The target is a PqqD family peptide chaperone of the HPr-rel-A system, from Victivallales, and the sequence used here may be just one domain of it.

Target: MFLNPQIVFRREFDGSGLLFHPDTGEVFALNPTAAAICELIAAGERDEAELLNSLARSTRLPPEAPADLRTFLAQLRRRGFLTE

The starting binder is a 94-residue minibinder: SNLSPGERLIQRVLDALRERARVLHHEHKGDPVAEEVMARLARFYADMMAADLSPEEKRRRVDELFRRLREELGGEAEPYVDFAERGVEEVLAQ

Backbone model:
Amino acid sequence: MFLNPQIVFRREFDGSGLLFHPDTGEVFALNPTAAAICELIAAGERDEAELLNSLARSTRLPPEAPADLRTFLAQLRRRGFLTE
Amino acid sequence: SNLSPGERLIQRVLDALRERARVLHHEHKGDPVAEEVMARLARFYADMMAADLSPEEKRRRVDELFRRLREELGGEAEPYVDFAERGVEEVLAQ
Repeated sequence: MFLNPQIVFRREFDGSGLLFHPDTGEVFALNPTAAAICELIAAGERDEAELLNSLARSTRLPPEAPADLRTFLAQLRRRGFLTE
Repeated sequence: SNLSPGERLIQRVLDALRERARVLHHEHKGDPVAEEVMARLARFYADMMAADLSPEEKRRRVDELFRRLREELGGEAEPYVDFAERGVEEVLAQ
């Protein structure tokens, strides 16, 4: 998976972030966890297992984390922020 | 529909801000000041879409947005902030 190269991804000093798709007008505000996930994808993390492993290094993951991640990634794909 | 007239108006205002962000991105790509204004407008749109605020409170937040942009980004940003504000003014004049 990759961030769509045509979108704007910004991370704020407080750890939050923004995804903006200038061609479609889609906007997605990111809490700090979501912004961290997008940063890992931008850095070359390619699948859910890699993302979960990287997140687990910095925090204890709740049992629902894999399902929440799948839901979040599906939202990004639906809105055009992720490509295959 | 389920939206009041005030809710429909503020939605058109917010949509205008998003559209002006799109124009800033496409017409001033590579200009870091325009890109900052663009990002601030897009973030504001997302925040107001998620906010549980009245149309009147969102309208006050729009005025505060432009005041803060001018204070924080200075004179180099003024043409881009003016451009965004005209988009809001055009909606309100309808």

The site is a patch of strands carrying the target's V8, R10, E12, L18, F20, G25 and V27, with P22 and D23 in an adjoining loop. The binder meets it with helices 1 and 2. All structures and binding outcomes below come from computation, and none has been measured. Each mutant is made from the working design, the best one so far, and compared with it.

The first mutant combines E35W and A39L on helix 2, where E35 only grazes the target's R10 and A39 rests against it. The pair is predicted to bind more tightly and becomes the working design. W35 now packs against the target's V8, while L39 keeps the R10 contact. Burying more nonpolar surface is a plausible reason, though the gain can't be assigned to either mutation.

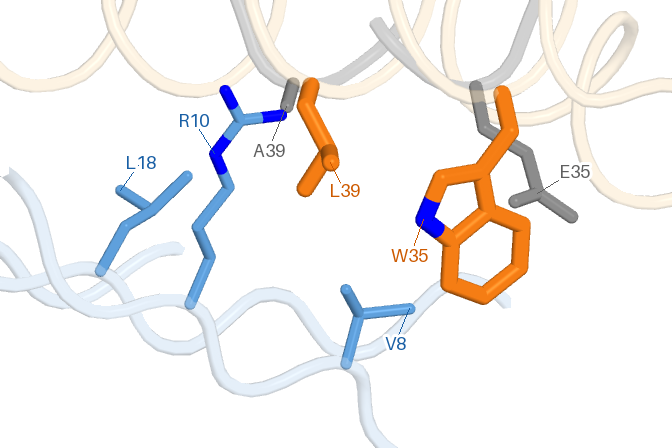
E35W and A39L near the target's V8, R10 and L18, with old side chains gray, new ones orange and target residues blue. Dashes in these pictures mark polar contacts in a single prediction; a bond that most other predictions lack is treated as absent in the text.

E36K reverses the charge of a glutamate that forms a salt bridge with the target's R10. This is computed to be unfavorable. K36 finds no lasting partner, and the binder's A46 also loses contact with the target's V27. The likely cost is trading an attraction to arginine for a like charge.

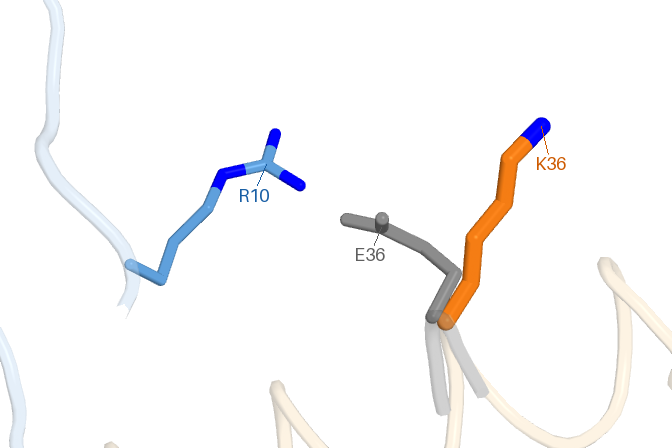
E36K beside the target's R10.

E36Y replaces that same glutamate, this time together with Y45M, at a tyrosine lying against the target's V27. The mutant is much less likely to bind, by the model, and has no reliable bound structure. Tyrosine can't form the salt bridge, but the methionine may share the blame.

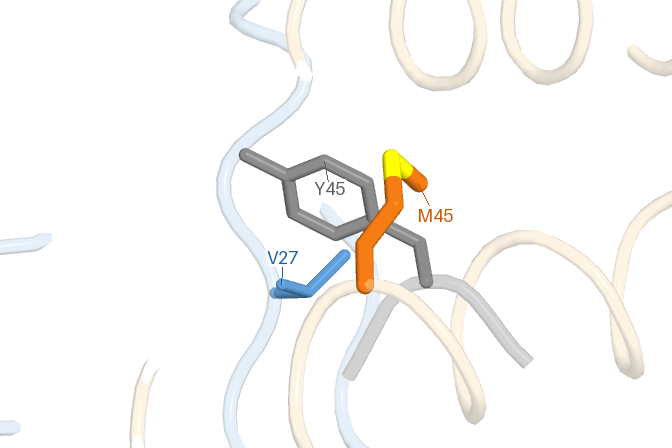
Y45M beside the target's V27.

On helix 1, R22Q changes an arginine that lies against the target's F20, P22 and G25 and hydrogen bonds to the backbone of its P22 and D23. The mutation is expected to help, and it is carried forward. Q22 makes the same contacts, so they don't explain the gain. Possibly a shorter, neutral side chain is easier to bury and hold still against this loop.

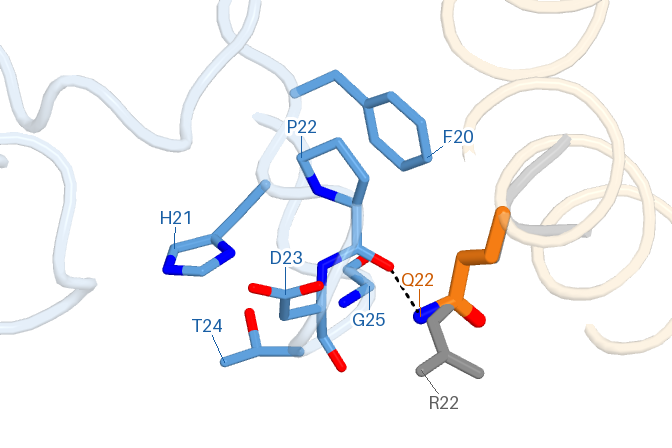
R22Q with the target's F20 through G25.

R18Q and R43Y remove two binder arginines. R18 sits against the target's G25, while R43 lies on its L18 and forms a salt bridge with E12. By the score, the result is far inferior, and the model can't place it with any confidence. Losing the salt bridge could matter, as could shortening residue 18.

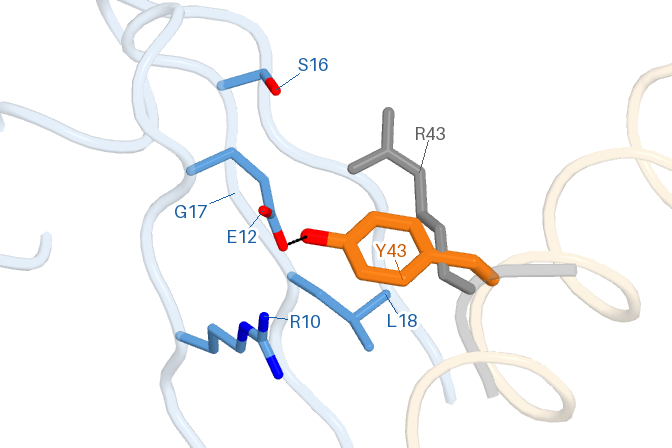
R43Y near the target's R10, E12, S16, G17 and L18.

Q22H and L39F put rings in place of the loop-binding glutamine and the leucine that touches the target's R10. Binding is predicted to be much weaker. No dependable complex emerges to show which ring is at fault, although histidine may be unable to reproduce glutamine's backbone hydrogen bonds.

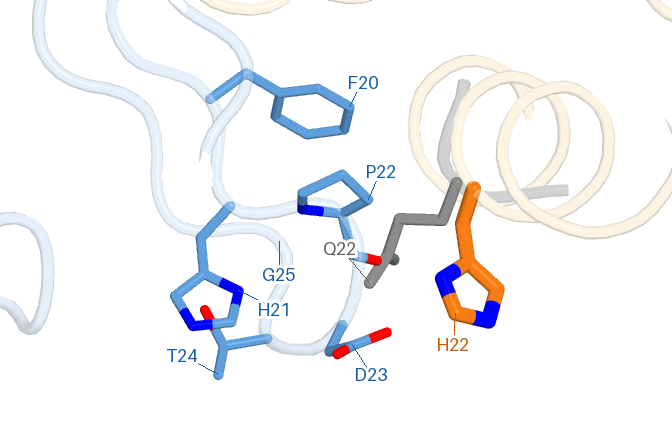
Q22H with the target's F20 through G25.

Q22K changes that glutamine again, alongside H26E, at a histidine that hydrogen bonds to the target's D23. The combination is computed to be unfavorable. K22 keeps the packing but loses the backbone hydrogen bonds, and E26 brings a negative charge close to the negative D23. Either could account for the drop.

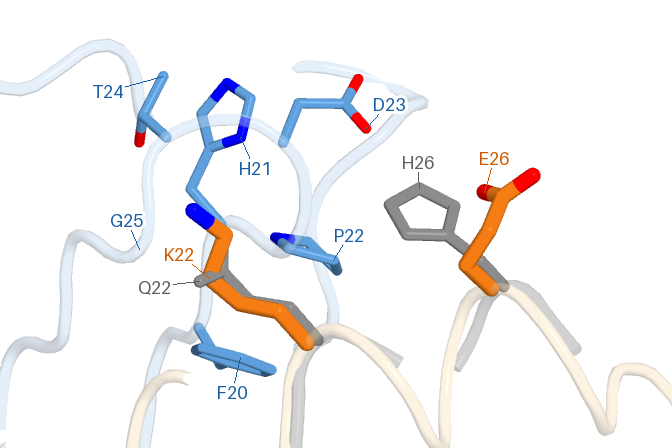
Q22K and H26E along the target loop containing P22 and D23.

A21L and A46K enlarge two alanines, which touch the target's F20 and V27 respectively. The model makes this mutant far less likely to bind and gives no trustworthy arrangement of the two proteins. Alanines in contact often mark tight spots, so crowding is a reasonable guess, and lysine also brings charge to a nonpolar contact.

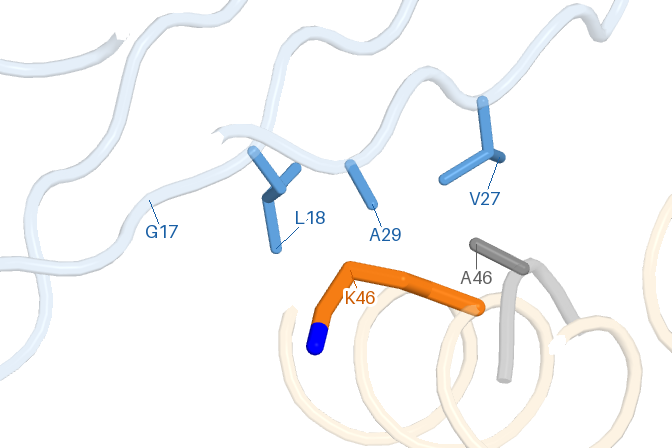
A46K near the target's G17, L18, V27 and A29.

R18Y, on its own, replaces the arginine resting against the target's G25. It is expected to hurt badly, and no convincing bound structure is found. One modest contact hardly explains so large an effect. Arginine's reach, flexibility or charge may be needed here, which would also fit the earlier result with R18Q.

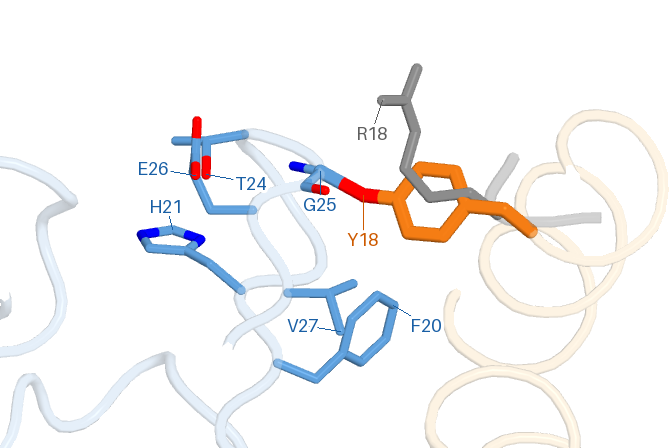
R18Y near the target's G25 and neighboring F20, H21, T24, E26 and V27.

A21W and H25F go in together on helix 1, where A21 touches the target's F20 and H25 touches its P22. The mutant is predicted to bind far more weakly, even though it gains packing. W21 reaches the target's F20, P22, G25 and V27, F25 touches V8 and P22, and the binder's W35 and L39 pick up F20. However, Q22 stops packing against F20 and P22, and the salt bridge from E36 to R10 disappears. The added bulk seems to shift the binder, displacing contacts worth more than the new ones.

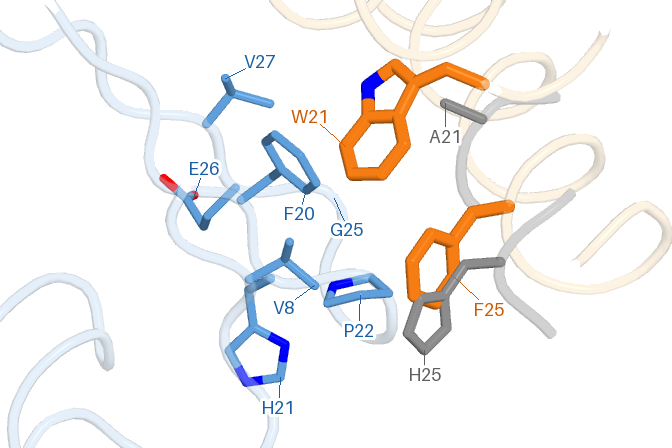
A21W and H25F near the target's V8, F20, P22, G25 and V27.

E76A is on helix 4, at a glutamate with no persistent target contact. Predicted binding is essentially unchanged, so the working design keeps E76. The alanine makes no steady contact either, as suits a position away from the interface.

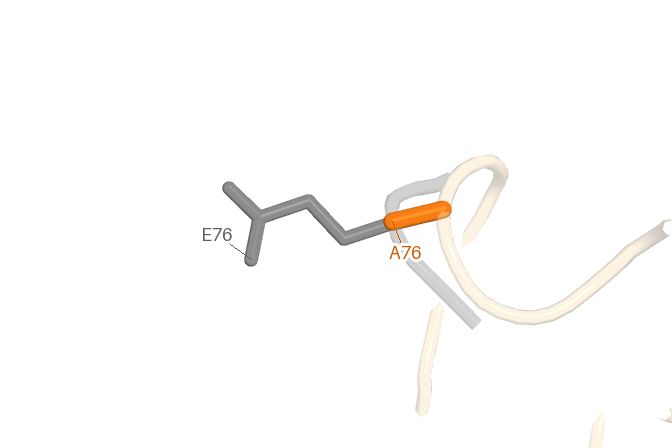
E76A, with no target residue close enough to be drawn.

H26F and E36L put hydrophobic groups in place of the hydrogen bond to the target's D23 and the salt bridge to its R10. This mutant is inferior by the score. F26 lies against P22 and D23, but L36 holds on to nothing. The binder's Q22 also loses its hydrogen bond to the D23 backbone, and W35 leaves V8. The new packing apparently can't make up for these losses.

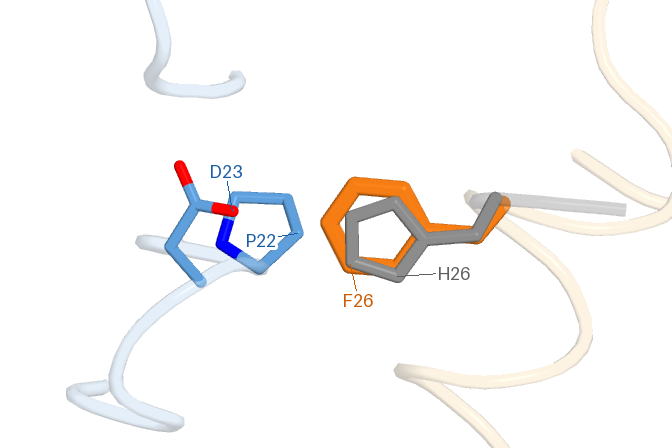
H26F beside the target's P22 and D23.

Q22F and Y45W enlarge the glutamine at the target's loop and the tyrosine on its V27. The pair is computed to be strongly unfavorable, with no well-defined complex. Phenylalanine's side chain can't donate the hydrogen bonds, and tryptophan may be too big, but the two effects can't be separated.

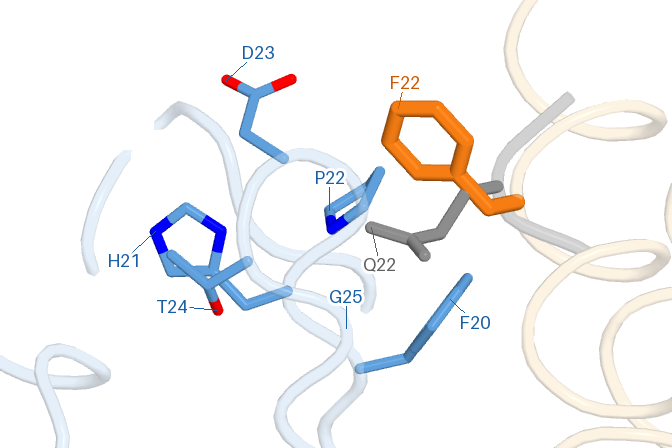
Q22F with the target's F20 through G25.

R18S and Q22L change both binder residues that touch the target's G25, the second of which also bonds to the loop backbone. Together they are expected to hurt severely, and the binder's placement becomes uncertain. Serine lacks arginine's reach and leucine lacks glutamine's amide, so both plausibly weaken the hold on this loop.

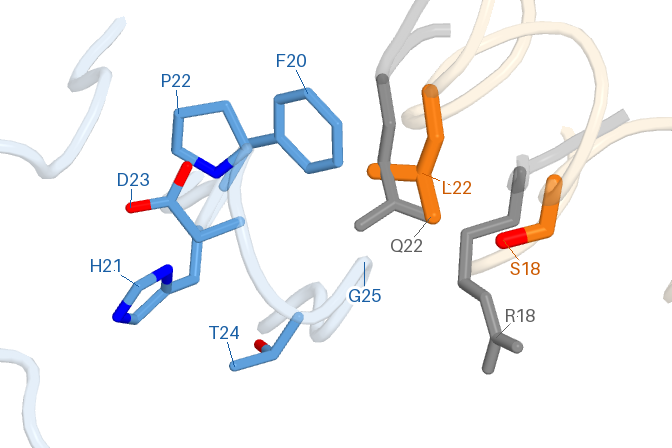
R18S and Q22L with the target's F20 through G25.

H25Y and L39Y introduce tyrosines where the histidine touches the target's P22 and the leucine touches its R10. The mutant is more likely to bind, by the model, and takes over as the working design. Y25 spans the target's V8 and P22. Y39 lies against R10, E12 and L18 and hydrogen bonds to E12. The binder's W35 also gains R10, and R43 gains a hydrogen bond to the target's G17 backbone.

Tyrosine probably suits this mixed surface because its ring covers nonpolar atoms while its hydroxyl can meet a charged group, though neither mutation is tested alone. In hindsight, the fit of Y25 suggests that W21 was the bigger problem in the mutant with A21W and H25F.

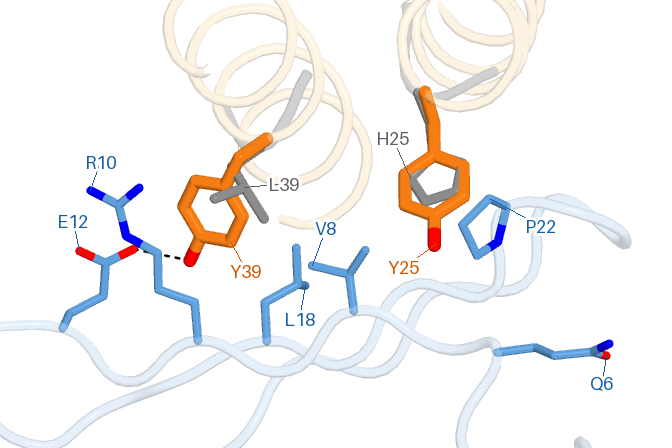
H25Y and L39Y near the target's Q6, V8, R10, E12, L18 and P22.

A42G removes the methyl group that sits against the target's F20. The prediction is weaker binding. G42 only brushes the target's L18 and V27, and the binder's A46 loses V27. Glycine likely leaves a small gap, and it may also loosen the helix.

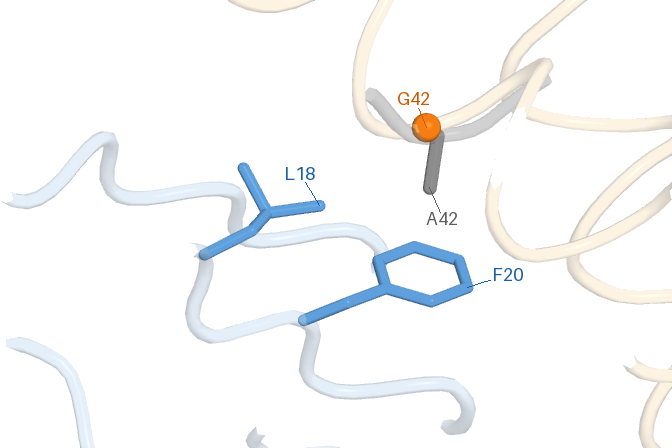
A42G beside the target's L18 and F20.

Q22I and E36R alter the glutamine bonded to the target's loop and the glutamate paired with its R10. The score rates this mutant far inferior. I22 still touches F20 and P22, but loses G25 and the backbone hydrogen bonds, while R36 has no stable partner. The binder's H26 also stops packing against P22, and M38 leaves V8. Removing polar anchors on both helices probably unseats the interface.

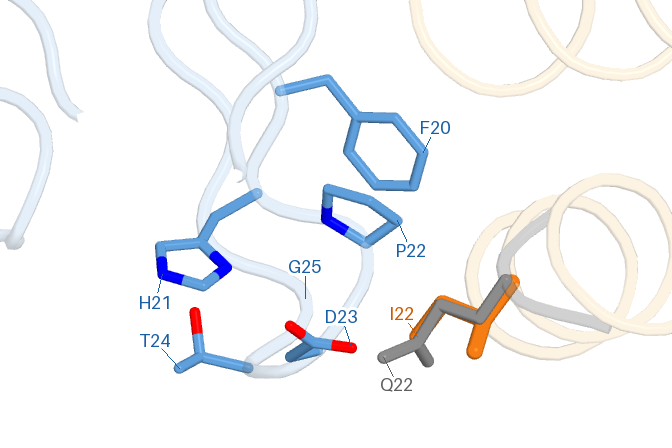
Q22I with the target's F20 through G25.

Q22N shortens the loop-binding glutamine by one carbon, and Y39E replaces the tyrosine that covers the target's R10, E12 and L18. This mutant is predicted to bind much more weakly, and the model settles on no clear complex. Asparagine may fall short of the backbone, while glutamate gives up the ring and could repel E12.

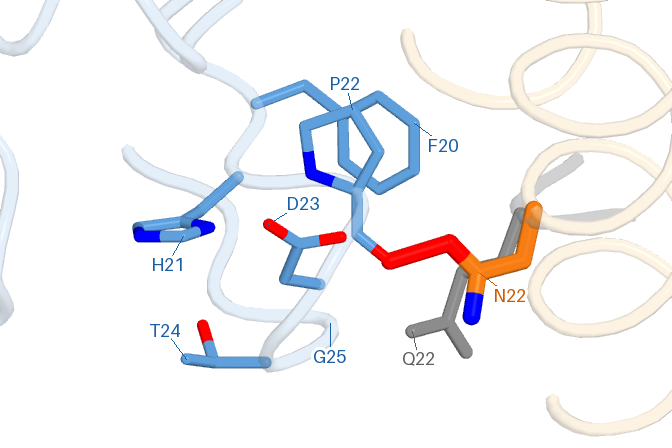
Q22N with the target's F20 through G25.

The best design overall therefore carries R22Q, H25Y, E35W and A39Y, the last reached by way of leucine. It is predicted to bind much more tightly than the starting binder, and its interface is modelled with confidence.

Final design: SNLSPGERLIQRVLDALRERAQVLYHEHKGDPVAWEVMYRLARFYADMMAADLSPEEKRRRVDELFRRLREELGGEAEPYVDFAERGVEEVLAQ

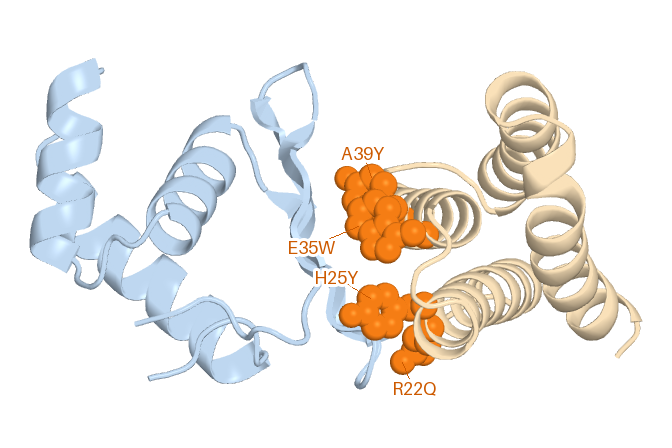
The final complex, with the target pale blue, the binder pale orange and side chains that differ from the start as orange spheres.

For this target, the predictions favor a close-fitting nonpolar center surrounded by specific polar contacts. In the center, the binder's A21, M38 and A42 meet the target's F20, while Y45 and A46 cover V27. Alanine is preferred to glycine at 42, and both mutants that enlarge 21, one of which also enlarges 46, fare very poorly. Aromatic rings fit better around that center, with Y25 and W35 at the target's V8 and Y39 across R10, E12 and L18, beside the binder's R43.

Among the polar positions, the model favors arginine at binder position 18, glutamine at 22 to bond with the target's loop backbone, histidine at 26 for D23, and glutamate at 36 for R10. The evidence is cleanest for 18, 22 and 36, which each have a single-mutation comparison. The predictions argue against placing like charges next to the target's R10 or D23, trading these polar contacts for hydrophobic ones, and adding bulk that displaces existing contacts.